# Sequence Variants of a Nanobody Against Ribosome Hibernation Promoting Factor

The target is the ribosome hibernation promoting factor from a member of the Chlamydiota, in a sequence that may be one domain of the protein.

Target sequence: MVDKSKFENEGYTLDITGKNLTITDAIKTHVVEKLSKIEKFTNNILEVVVMLEVQKLAHTASIVMKFLHFRIQVHATTVDLYAAIDGAFQKLTKLIRKYKSKLQDHKAKDVSSIDMRVHVLKPIDELEDINDEIEKANLEEELKKYKIPEVVAKETLPLKMLTQDEAIMKLELSGDHFLIYKEEEDQKLKVIYKRDEDHLGIVEIEK

Starting nanobody sequence: EVQLVESGGGLVQAGGSLRLSCVASGITIEDKIMAWYRQPPGNERDWVATILLRVRLYADSVKGRFTVSRDNAKNTLYLQMNSLEPEDTATYYCWDYDNKIWGQGTLVTVSS

Backbone model:
């Protein structure tokens, strides 16, 4: 609902970035208007990041929305940028509605964490699929087969104690392919991951 | 008929603060998408910040230093500028996206 009190801003920050496209006033206006409509369903938003990318005919819109205890990330790719933006916001709205009561829970568990180091390795194929790589000789392609993947990022992520239902929700809301957590009921370290669109897997680590 | 009048500009030393106001008449700005732009001397107008309802969007160059806000009772848009740098020197304009109306601007000069 619109805040109609006197001011002293209680809003949240939106960031829009673009890759291979200029963020025009029309794009900004469209994103801001779409986001303002989501405020009908929640007023606990702390920050929103929108990333827009054009690669050939693929237009991708990615949205990260942060709450006190949760982060939602959605993606949509189409042949039209505005359709990609609309699709991403539609997915975001569905997740907000699905998990509305849990997103507003001030007592959501975030009290037990263990720092984990996650090393992200850059696959050689992603590095070499930029347009100019095709122009290089087949000899260079053979040499790539012997390259060692590079570490491009190091992250420290908290290990959270979650029930299975909470882990499912956080995985779905994050848009990630996997989530490492400590199961609340049996205290075991587990990895929940996407097998396909409708199915999840859980790996239990015994120690 | 629709008018936007900026005020609050002036000379300020680097590191200082300044608050700009944009008083609107002929429209109610509470639910309008509004923005601040600036035009450095000899350059094009650059976008600074946008506000709609609770959404706030900032240019990278001002993020963390500037805050846009609105007083609905006074029908006034504000820009709080902190930690000012000489590169912030510009004429600052208020912009109404729906009516495509600019204010006349207010000059901000940041000295070393």
């Amino acid at each position: 609902m619109v805040d109609k009190s006197k001011f002293e801003n209680e809003g949240y920050t939106l960031d829009i970035t673009g890759k291979n496209l200029t963020i025009t006033d029309a794009i900004k206006t469209h994103v801001v208007e779409k986001l303002s409509k989501i405020e009908k369903f929640t007023n606990n938003i702390l920050e929103v990041v929108v990333m827009l990318e054009v690669q050939k005919l693929a237009h991708t819109a990615s949205i990260v929305m942060k709450f006190l205890h949760f982060r939602i990330q959605v993606h949509a790719t189409t042949v039209d940028l505005y359709a990609a933006i609309d699709g991403a916001f539609q997915k975001l709205t569905k997740l907000i509605r699905k998990y509305k009561s849990k997103l507003q829970d001030h007592k959501a568990k975030d009290v037990s964490s263990i720092d984990m180091r996650v090393h992200v390795l850059k696959p050689i194929d992603e590095l070499e699929d930029i347009n100019d790589e095709i122009e290089k000789a087949n000899l260079e392609e053979e040499l790539k087969k012997y390259k060692i993947p590079e570490v491009v990022a190091k992250e420290t992520l908290p290990l959270k104690m979650l029930t299975q239902d909470e882990a499912i929700m956080k995985l779905e809301l994050s848009g990630d392919h996997f989530l490492i957590y400590k199961e609340e009921e049996d205290q075991k370290l587990k990895v929940i991951y996407k097998r396909d669109e409708d199915h999840l897997g859980i790996v239990e680590i015994e120690k | 008929e629709v008018q936007l009048v900026e005020s609050g500009g002036g000379l300020v030393q680097a590191g200082g603060s300044l608050r700009l106001s944009c008083v609107a008449s002929g429209i109610t700005i509470e639910d309008k998408i509004m923005a601040w732009y600036r035009q450095p001397p000899g350059n094009e107008r650059d976008w600074v910040a946008t506000i709609l309802l609770r959404v706030r969007l900032y240019a990278d160059s001002v993020k963390g230093r500037f805050t846009v806000s609105r007083d609905n009772a006074k029908n006034t848009l504000y820009l709080q500028m902190n930690s000012l740098e000489p590169e912030d020197t510009a004429t600052y304009y208020c912009w109404d996206y729906d009516n495509k109306i600019w204010g006349q601007g207010t000059l901000v000069t940041v000295s070393s």

Every structure here is computed, and every reported effect rests on how a structure prediction model rates the interface, not on a measurement. Residues are numbered sequentially along each chain.

## L57A + Y58V

Binding of the nanobody after L57A + Y58V is predicted to be far worse than that of the parent, here the starting design. Both positions lie in CDR2. In the parent, Leu57 packs against the target's Leu14, Asp15, Ile16 and Lys28, while Tyr58 rests on Thr13 of the same target strand. With both substitutions in place, the model no longer settles on a reliable placement of the binder. Alanine and valine are both smaller than the residues they replace, so lost contact area is a plausible cause, but the pair cannot show which position matters more. The parent is unchanged.

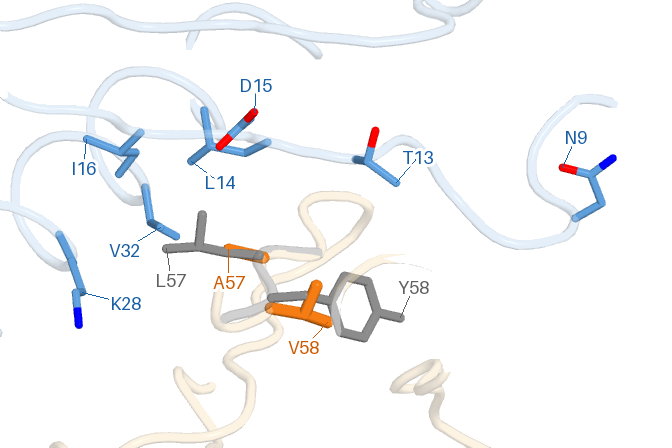
Close-up of L57A and Y58V, with the old side chains in gray, the new ones in orange and target residues including Thr13, Leu14, Ile16 and Lys28 in blue. Throughout, dashed lines are the polar contacts of just the one model drawn; a bond that most other predictions lack is treated as absent in the text.

## R54A + L57K

The R54A + L57K variant is set against the parent, and its predicted binding to the target is found to be far inferior. In the parent, Arg54 of CDR2 packs on the target's Gly11, Tyr12, Glu39 and Asn43. Its side chain also hydrogen-bonds to the backbone of Asn43, and its backbone pairs with that of Tyr12. Leu57 is the residue that packs near Lys28. No dependable pose remains for the variant, so its new contacts cannot be read. A likely contributor is the lysine at position 57, which brings a positive charge towards the target's own Lys28, though the loss of Arg54 may weigh as much. The parent stays as it was.

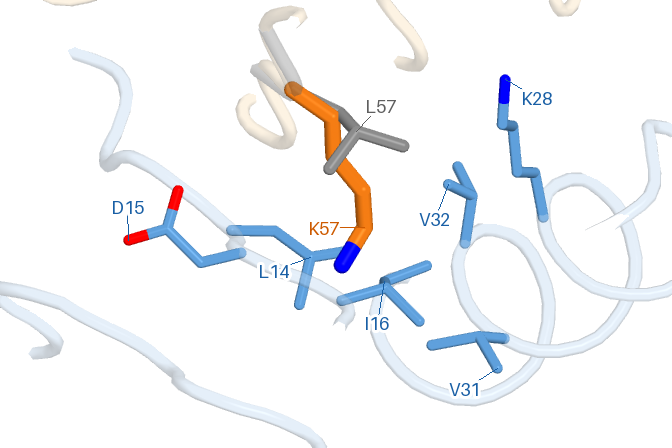
Close-up of L57K, with the variant laid onto the earlier design's pose, near target residues Leu14, Asp15, Ile16 and Lys28.

## L52F + Y58S

Once L52F + Y58S is made, the binder is predicted to grip the target far more loosely than the parent does. Leu52, in CDR2, packs on Val32, Glu33 and Ser36 along one target helix, and Tyr58 again covers Thr13. The model finds no trustworthy arrangement for the double variant. Serine is much smaller than tyrosine and has no aromatic ring, so the cover over Thr13 is probably reduced; whether the bulkier phenylalanine at position 52 also does harm is left open. Neither substitution is kept.

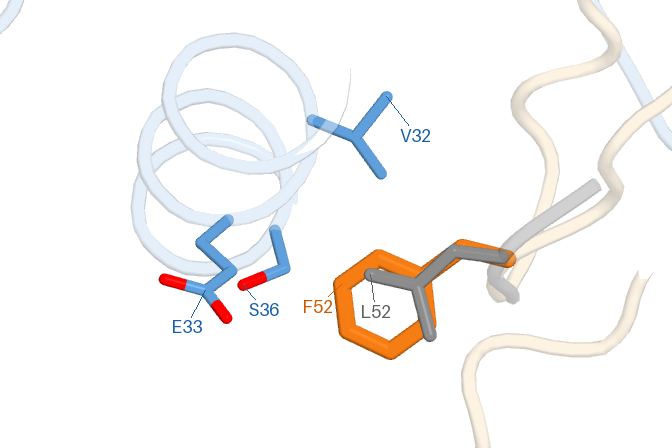
Close-up of L52F beside target residues Val32, Glu33 and Ser36.

## Y97N

Predicted binding affinity following Y97N turns out higher. Tyr97 sits in CDR3, where it makes only slight contact with the target's Asp25 and Thr29. Asn97 is smaller and touches Thr29 just as lightly. Elsewhere, Ile33 of CDR1 moves its packing from Thr29 and Val32 to Glu33, and Leu52 gives up Glu33. These contacts do not account for the gain. One possibility is that a small polar side chain suits the polar Thr29 better than a large aromatic ring does. Y97N is carried forward, and the design that contains it becomes the parent.

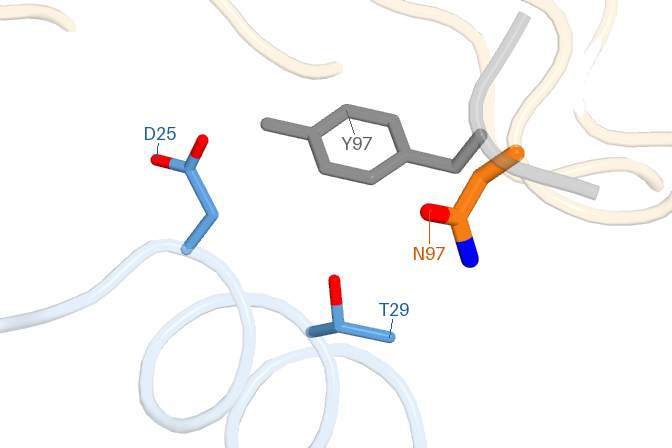
Close-up of Y97N beside target residues Asp25 and Thr29.

## L52V + L57F

The L52V + L57F variant is predicted to bind the target worse. In the parent, Leu52 packs on the target's Val32 and Ser36, and Leu57 on Leu14, Ile16 and Lys28. Val52 keeps only Ser36, whereas Phe57 holds all the contacts of Leu57 and adds Val32. Arg54 also gains a salt bridge with Glu39. Against this, Tyr37 in the framework loses its hydrogen bond to Asp25, and Val55 loses Val32. The shorter valine at position 52 may reach the helix less well, although the two substitutions are not separated here. The parent remains in place.

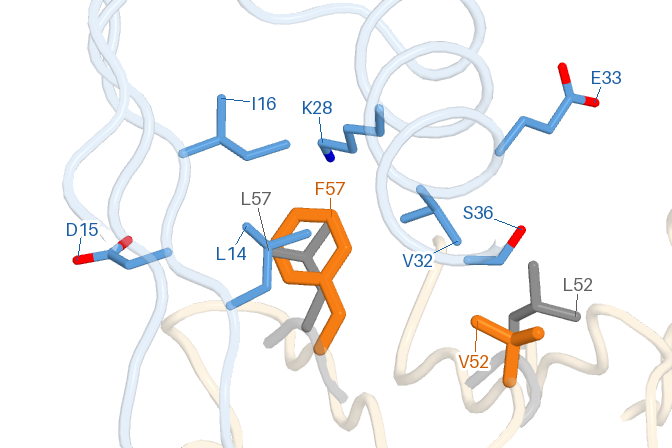
Close-up of L52V and L57F near target residues Leu14, Ile16, Lys28, Val32 and Ser36.

## R56W + L57R

Binding of the nanobody after R56W + L57R is predicted to be far worse than that of the parent. Arg56 contributes through its backbone, which hydrogen-bonds with the backbones of the target's Tyr12 and Leu14. Its neighbour Leu57 packs on Leu14, Ile16 and Lys28. The model cannot place this variant with any confidence. Arg57 would put a positive charge close to Lys28, and repulsion between the two is a reasonable suspicion. The effect of Trp56 cannot be isolated from this pair, and neither substitution is retained.

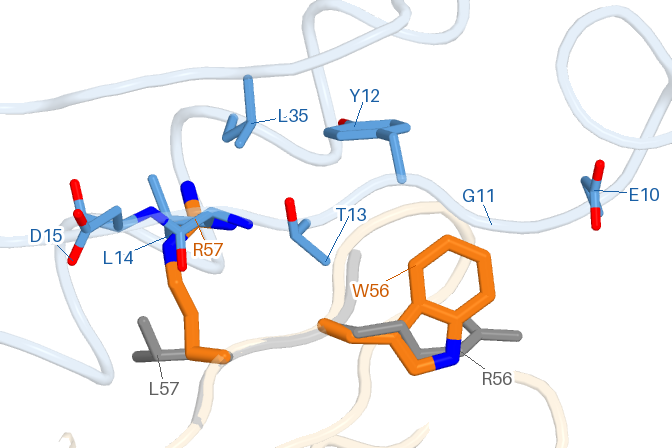
Close-up of R56W and L57R, with the variant laid onto the earlier design's pose, near target residues Gly11, Tyr12, Thr13 and Leu14.

## R54Y + Y58T

The R54Y + Y58T variant is set against the parent, and its predicted binding is found to be far inferior. In the parent, Arg54 packs on Tyr12, Glu39 and Asn43 of the target and pairs backbone to backbone with Tyr12. Tyr58 now makes only a light contact with Thr13. The modelled interface of the variant is too uncertain to interpret. Tyrosine lacks the positive charge that arginine holds near the acidic Glu39, which may be part of the loss, but Y58T could contribute too. The parent is kept.

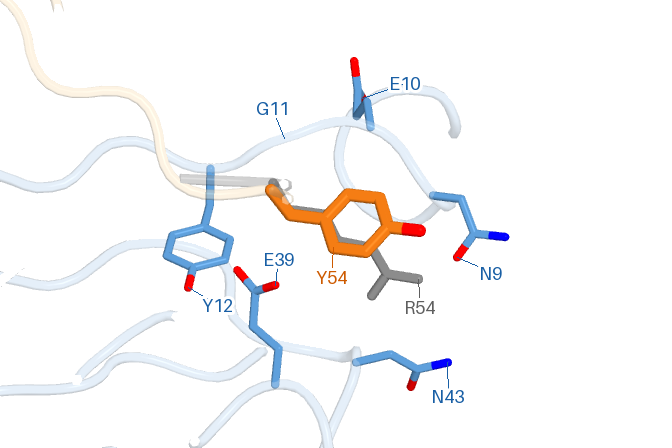
Close-up of R54Y, with the variant laid onto the earlier design's pose, near target residues Gly11, Tyr12, Glu39 and Asn43.

## V55L

Once V55L is made, the binder is predicted to grip the target more loosely than the parent does. Val55, in the middle of CDR2, packs on the target's Tyr12 and Leu14 from a strand and on Val32 and Leu35 from a helix. Leu55 keeps the strand contacts and adds Thr13, and its backbone hydrogen-bonds to Glu39, but it loses both helix residues. The whole pose shifts: Arg54 and Arg56 lose their backbone pairing with Tyr12, and Tyr37 loses its hydrogen bond to Asp25. The larger leucine probably does not fit the space that valine fills. As a single substitution, this result belongs to position 55 alone. The parent is retained.

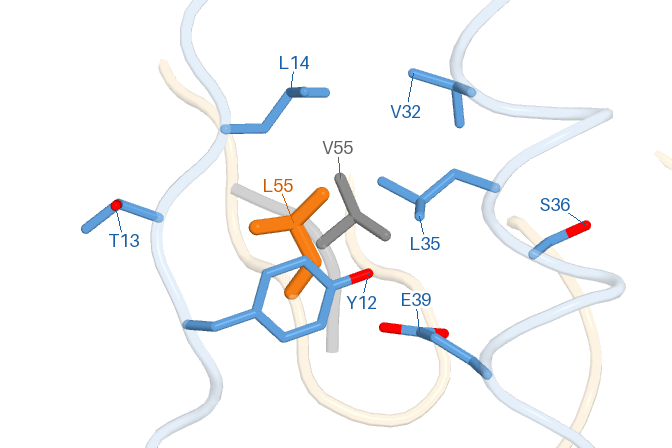
Close-up of V55L near target residues Tyr12, Leu14, Val32, Leu35 and Glu39.

## L53P + L57F

Predicted binding affinity following L53P + L57F turns out far lower. Leu53 of CDR2 only grazes the target's Ser36 and Glu39, while Leu57 packs on Leu14, Ile16 and Lys28. The variant has no pose that the model supports. Phe57 has already appeared in a variant whose pose could be read, so suspicion falls more on Pro53, whose ring restricts the backbone in a loop that relies on backbone pairing at its neighbours. This remains an inference, since L53P is not tested alone. The parent does not change.

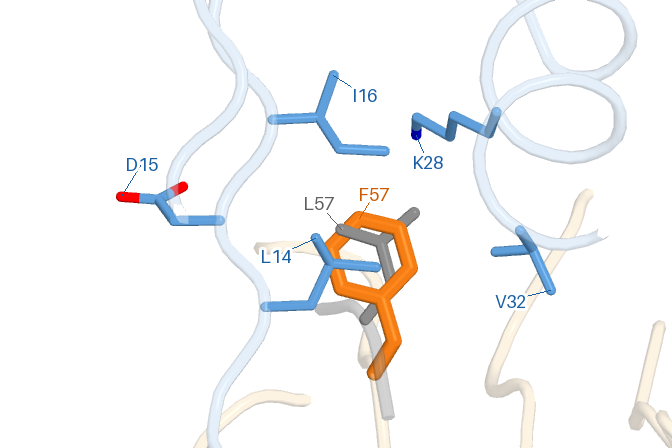
Close-up of L57F near target residues Leu14, Asp15, Ile16, Lys28 and Val32.

## L53F + R56P

The L53F + R56P variant is predicted to bind the target far worse. Leu53 touches Ser36 and Glu39 lightly, and Arg56 serves the parent through backbone hydrogen bonds with Tyr12 and Leu14. Once again the model offers no credible placement. Proline has no backbone N–H and limits how the chain can bend, so it is an unpromising residue where the backbone itself does the work. Phe53 may also play a part. Both substitutions are dropped.

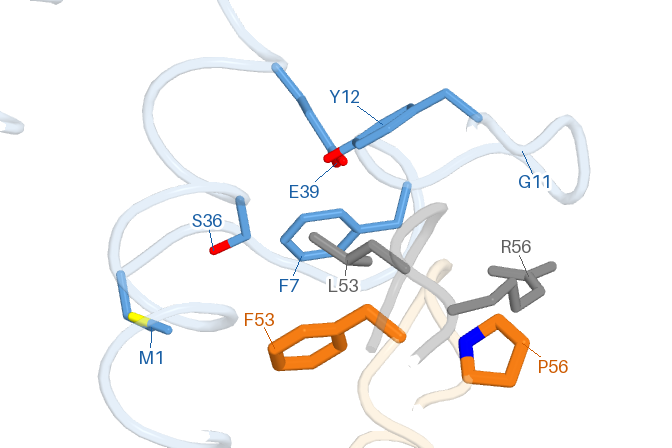
Close-up of L53F and R56P near target residues Gly11, Tyr12, Ser36 and Glu39.

## L57A

Binding of the nanobody after L57A is predicted to be on par with that of the parent. Ala57 keeps its packing on the target's Leu14 but gives up Ile16 and Lys28. In exchange, Leu52 gains Glu33, Val55 gains Ser36, and the backbone of Arg54 forms a hydrogen bond to Glu39. These gains may offset the lost leucine contacts. On its own, then, the shortened side chain appears tolerable in this background. The variant does not replace the parent, which still carries Leu57.

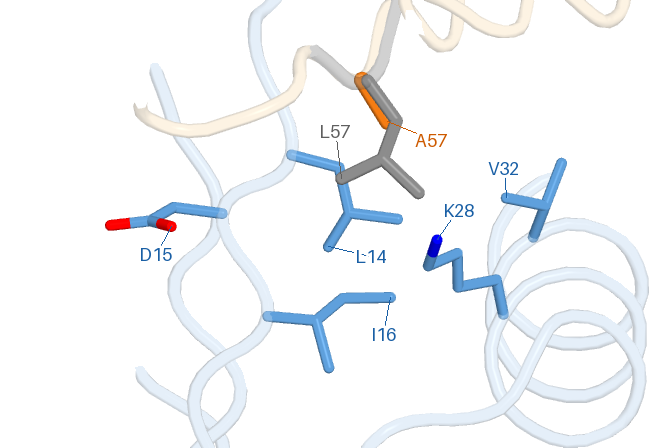
Close-up of L57A near target residues Leu14, Ile16, Lys28 and Val32.

## L53N + L57A

The L53N + L57A variant is set against the parent, and its predicted binding is found to be superior. The contact changes match those of L57A alone: Ala57 keeps only Leu14, while Leu52, Arg54 and Val55 gain Glu33, Glu39 and Ser36 respectively. Asn53 grazes Ser36 and Glu39 just as Leu53 does. Because L57A alone leaves the prediction level, the improvement seems to depend on L53N, either by itself or in combination. The contacts do not show why; a polar side chain may simply be better suited to polar Ser36 and charged Glu39. Both substitutions are carried forward into the new parent.

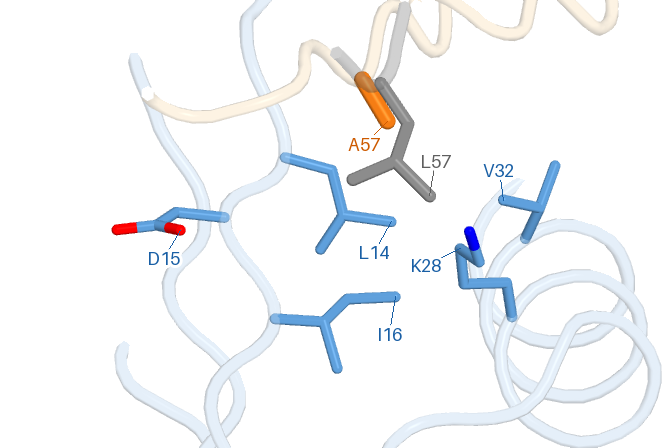
Close-up of L57A, from the variant that also carries L53N, near target residues Leu14, Ile16, Lys28 and Val32.

## K32I + V55I

Once K32I + V55I is made, the binder is predicted to grip the target more tightly than the parent does. Lys32, in CDR1, has no steady contact with the target, and neither does Ile32. Val55 packs on Tyr12, Leu14, Val32, Leu35 and Ser36; Ile55 keeps all five and adds Glu39. Ile33 also gains Val32, although Leu52 loses Glu33 and Arg54 loses its contacts with Glu39. The slightly larger, still branched isoleucine probably fills the mostly hydrophobic site more fully. The share due to K32I is unknown. Both substitutions enter the parent.

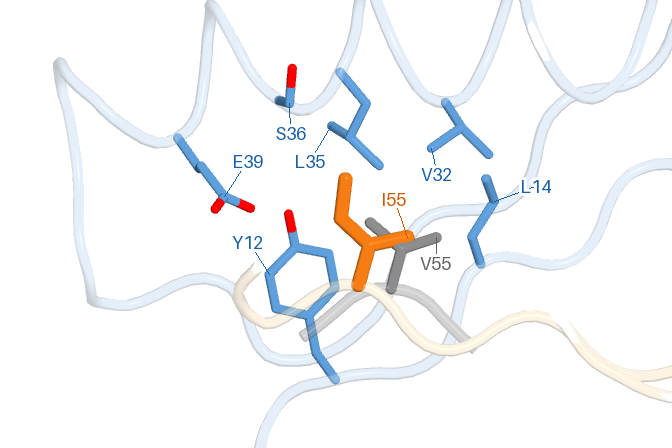
Close-up of V55I near target residues Tyr12, Leu14, Val32, Leu35, Ser36 and Glu39.

## I33V + L52Y

Predicted binding affinity following I33V + L52Y turns out far lower. Ile33 packs on the target's Val32 and Glu33, but the shorter Val33 only brushes Val32. Tyr52 still packs on Val32 and Ser36, as Leu52 does. The side chain of Arg54 even gains hydrogen bonds to the backbones of Glu39 and Thr42, while Tyr37 loses its packing on Asp25 and Ile55 loses Glu39. Reduced contact from Val33 may contribute, yet the listed contacts do not explain so large a drop. The parent is unchanged.

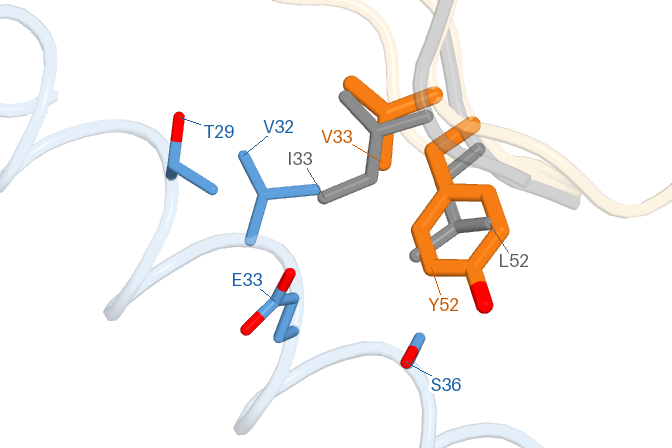
Close-up of I33V and L52Y near target residues Thr29, Val32, Glu33 and Ser36.

## I33R + I55Y

The I33R + I55Y variant is predicted to bind the target far worse. Ile33 covers Val32 and Glu33, and Ile55 is enclosed by Tyr12, Leu14, Val32, Leu35, Ser36 and Glu39. With both replaced, the predicted complex loses its definition. Tyrosine is considerably larger than isoleucine and may be too bulky for position 55, but Arg33 could be equally damaging. Neither substitution is adopted.

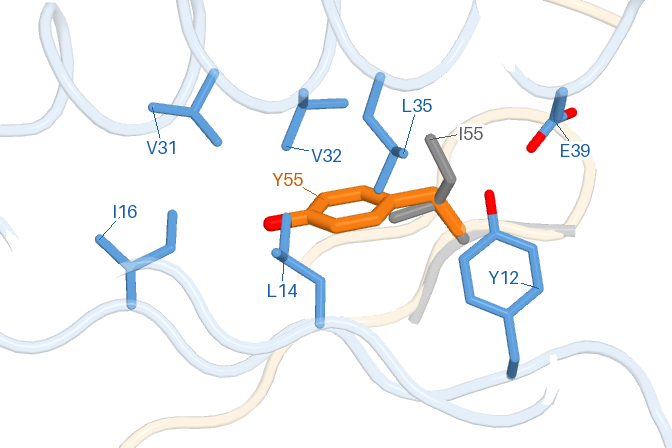
Close-up of I55Y, with the variant laid onto the earlier design's pose, near target residues Tyr12, Leu14, Val32, Leu35 and Glu39.

## I55E + N97L

Binding of the nanobody after I55E + N97L is predicted to be far worse than that of the parent. Ile55 packs among hydrophobic target residues with Glu39 close by, and Asn97 in this parent hydrogen-bonds to Thr29. The variant yields no interface that can be trusted. Glu55 would place a negative charge among Leu14, Val32 and Leu35 and near the like-charged Glu39, a poor match on both counts. N97L may add to the loss, and the parent stands.

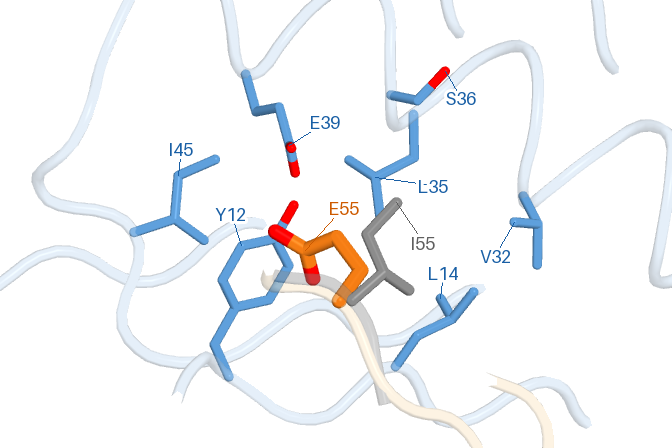
Close-up of I55E, with the variant laid onto the earlier design's pose, near target residues Leu14, Val32, Leu35, Ser36 and Glu39.

## A57G

The A57G variant is set against the parent, and its predicted binding is found to be inferior. Ala57 and Gly57 both touch Leu14 only lightly, and the side chain of Arg54 gains hydrogen bonds to the backbones of Glu39 and Thr42. The contacts therefore do not explain the decline. Glycine makes a chain more flexible, which may leave CDR2 less well held in its binding shape. Ala57 stays in the parent.

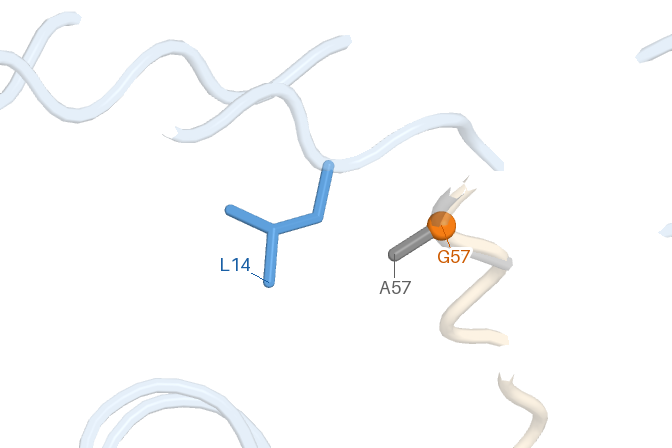
Close-up of A57G beside target residue Leu14.

## R54F + R56W

Once R54F + R56W is made, the binder is predicted to grip the target more loosely than the parent does. Arg54 packs on Tyr12 and Asn43, and its side chain hydrogen-bonds to the backbone of Asn43. Phe54 packs on Gly11 instead and keeps only the backbone pairing with Tyr12. Trp56 preserves the backbone bonds to Tyr12 and Leu14 and adds packing on Gly11, Tyr12 and Thr13. Phenylalanine's side chain cannot replace the lost hydrogen bond, which may outweigh the added packing. The parent is kept.

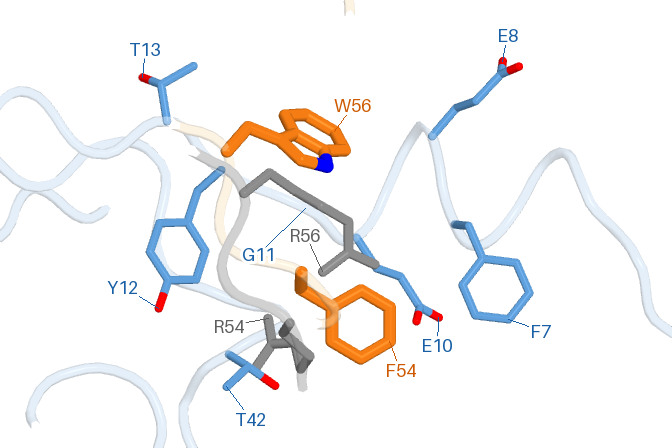
Close-up of R54F and R56W near target residues Gly11, Tyr12, Thr13 and Thr42.

## The Best Design

The best design carries Y97N, L53N, L57A, K32I and V55I, and its binding is predicted to be far better than that of the starting nanobody.

Final nanobody sequence: EVQLVESGGGLVQAGGSLRLSCVASGITIEDIIMAWYRQPPGNERDWVATILNRIRAYADSVKGRFTVSRDNAKNTLYLQMNSLEPEDTATYYCWDNDNKIWGQGTLVTVSS

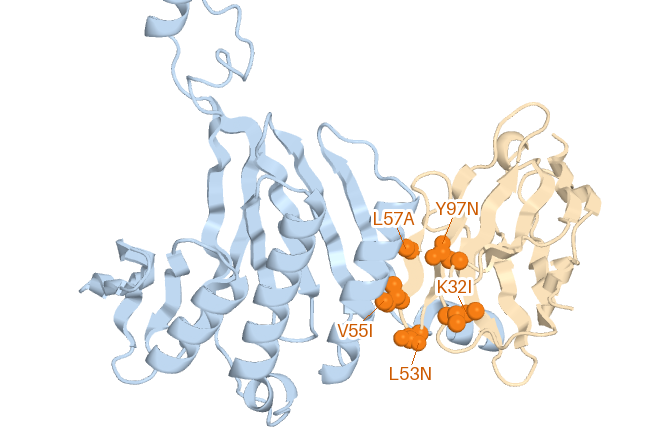
The whole final complex, with the target in pale blue, the binder in pale orange and the side chains that differ from the start as orange spheres.

## What This Target Wants from a Binder

The predictions favor a CDR2 that lies between a target strand (Tyr12 to Asp15) and a helix (Val32 to Glu39). Position 55 is its hydrophobic centre and favors a compact, branched side chain: isoleucine appears in the best design, leucine alone is worse, and the pairs containing tyrosine or glutamate fail badly. Ile33 and Leu52 support it against the helix. Every replacement tried at either position belongs to a losing pair, so keeping both is the cautious choice.

Arginine is favored at position 54, where it can reach the backbone of Asn43; alanine, tyrosine and phenylalanine all occur in losing pairs. At position 56 the backbone bonds to Tyr12 and Leu14 matter most, and proline is best avoided. Tyr58 is also worth keeping, though its replacements are never tested alone. At position 57, alanine is tolerated and glycine is worse, while lysine and arginine, both found in failed pairs, risk repulsion from Lys28.

At the edges, small polar residues do well: asparagine at position 97, near Thr29, and probably at position 53, near Ser36 and Glu39. The framework adds Tyr37 at Asp25, Trp47 on Lys28 and a salt bridge from Lys63 to Asp15. The binder's Asp60 lies close to that same Asp15, a like-charge contact that remains unresolved in the best design.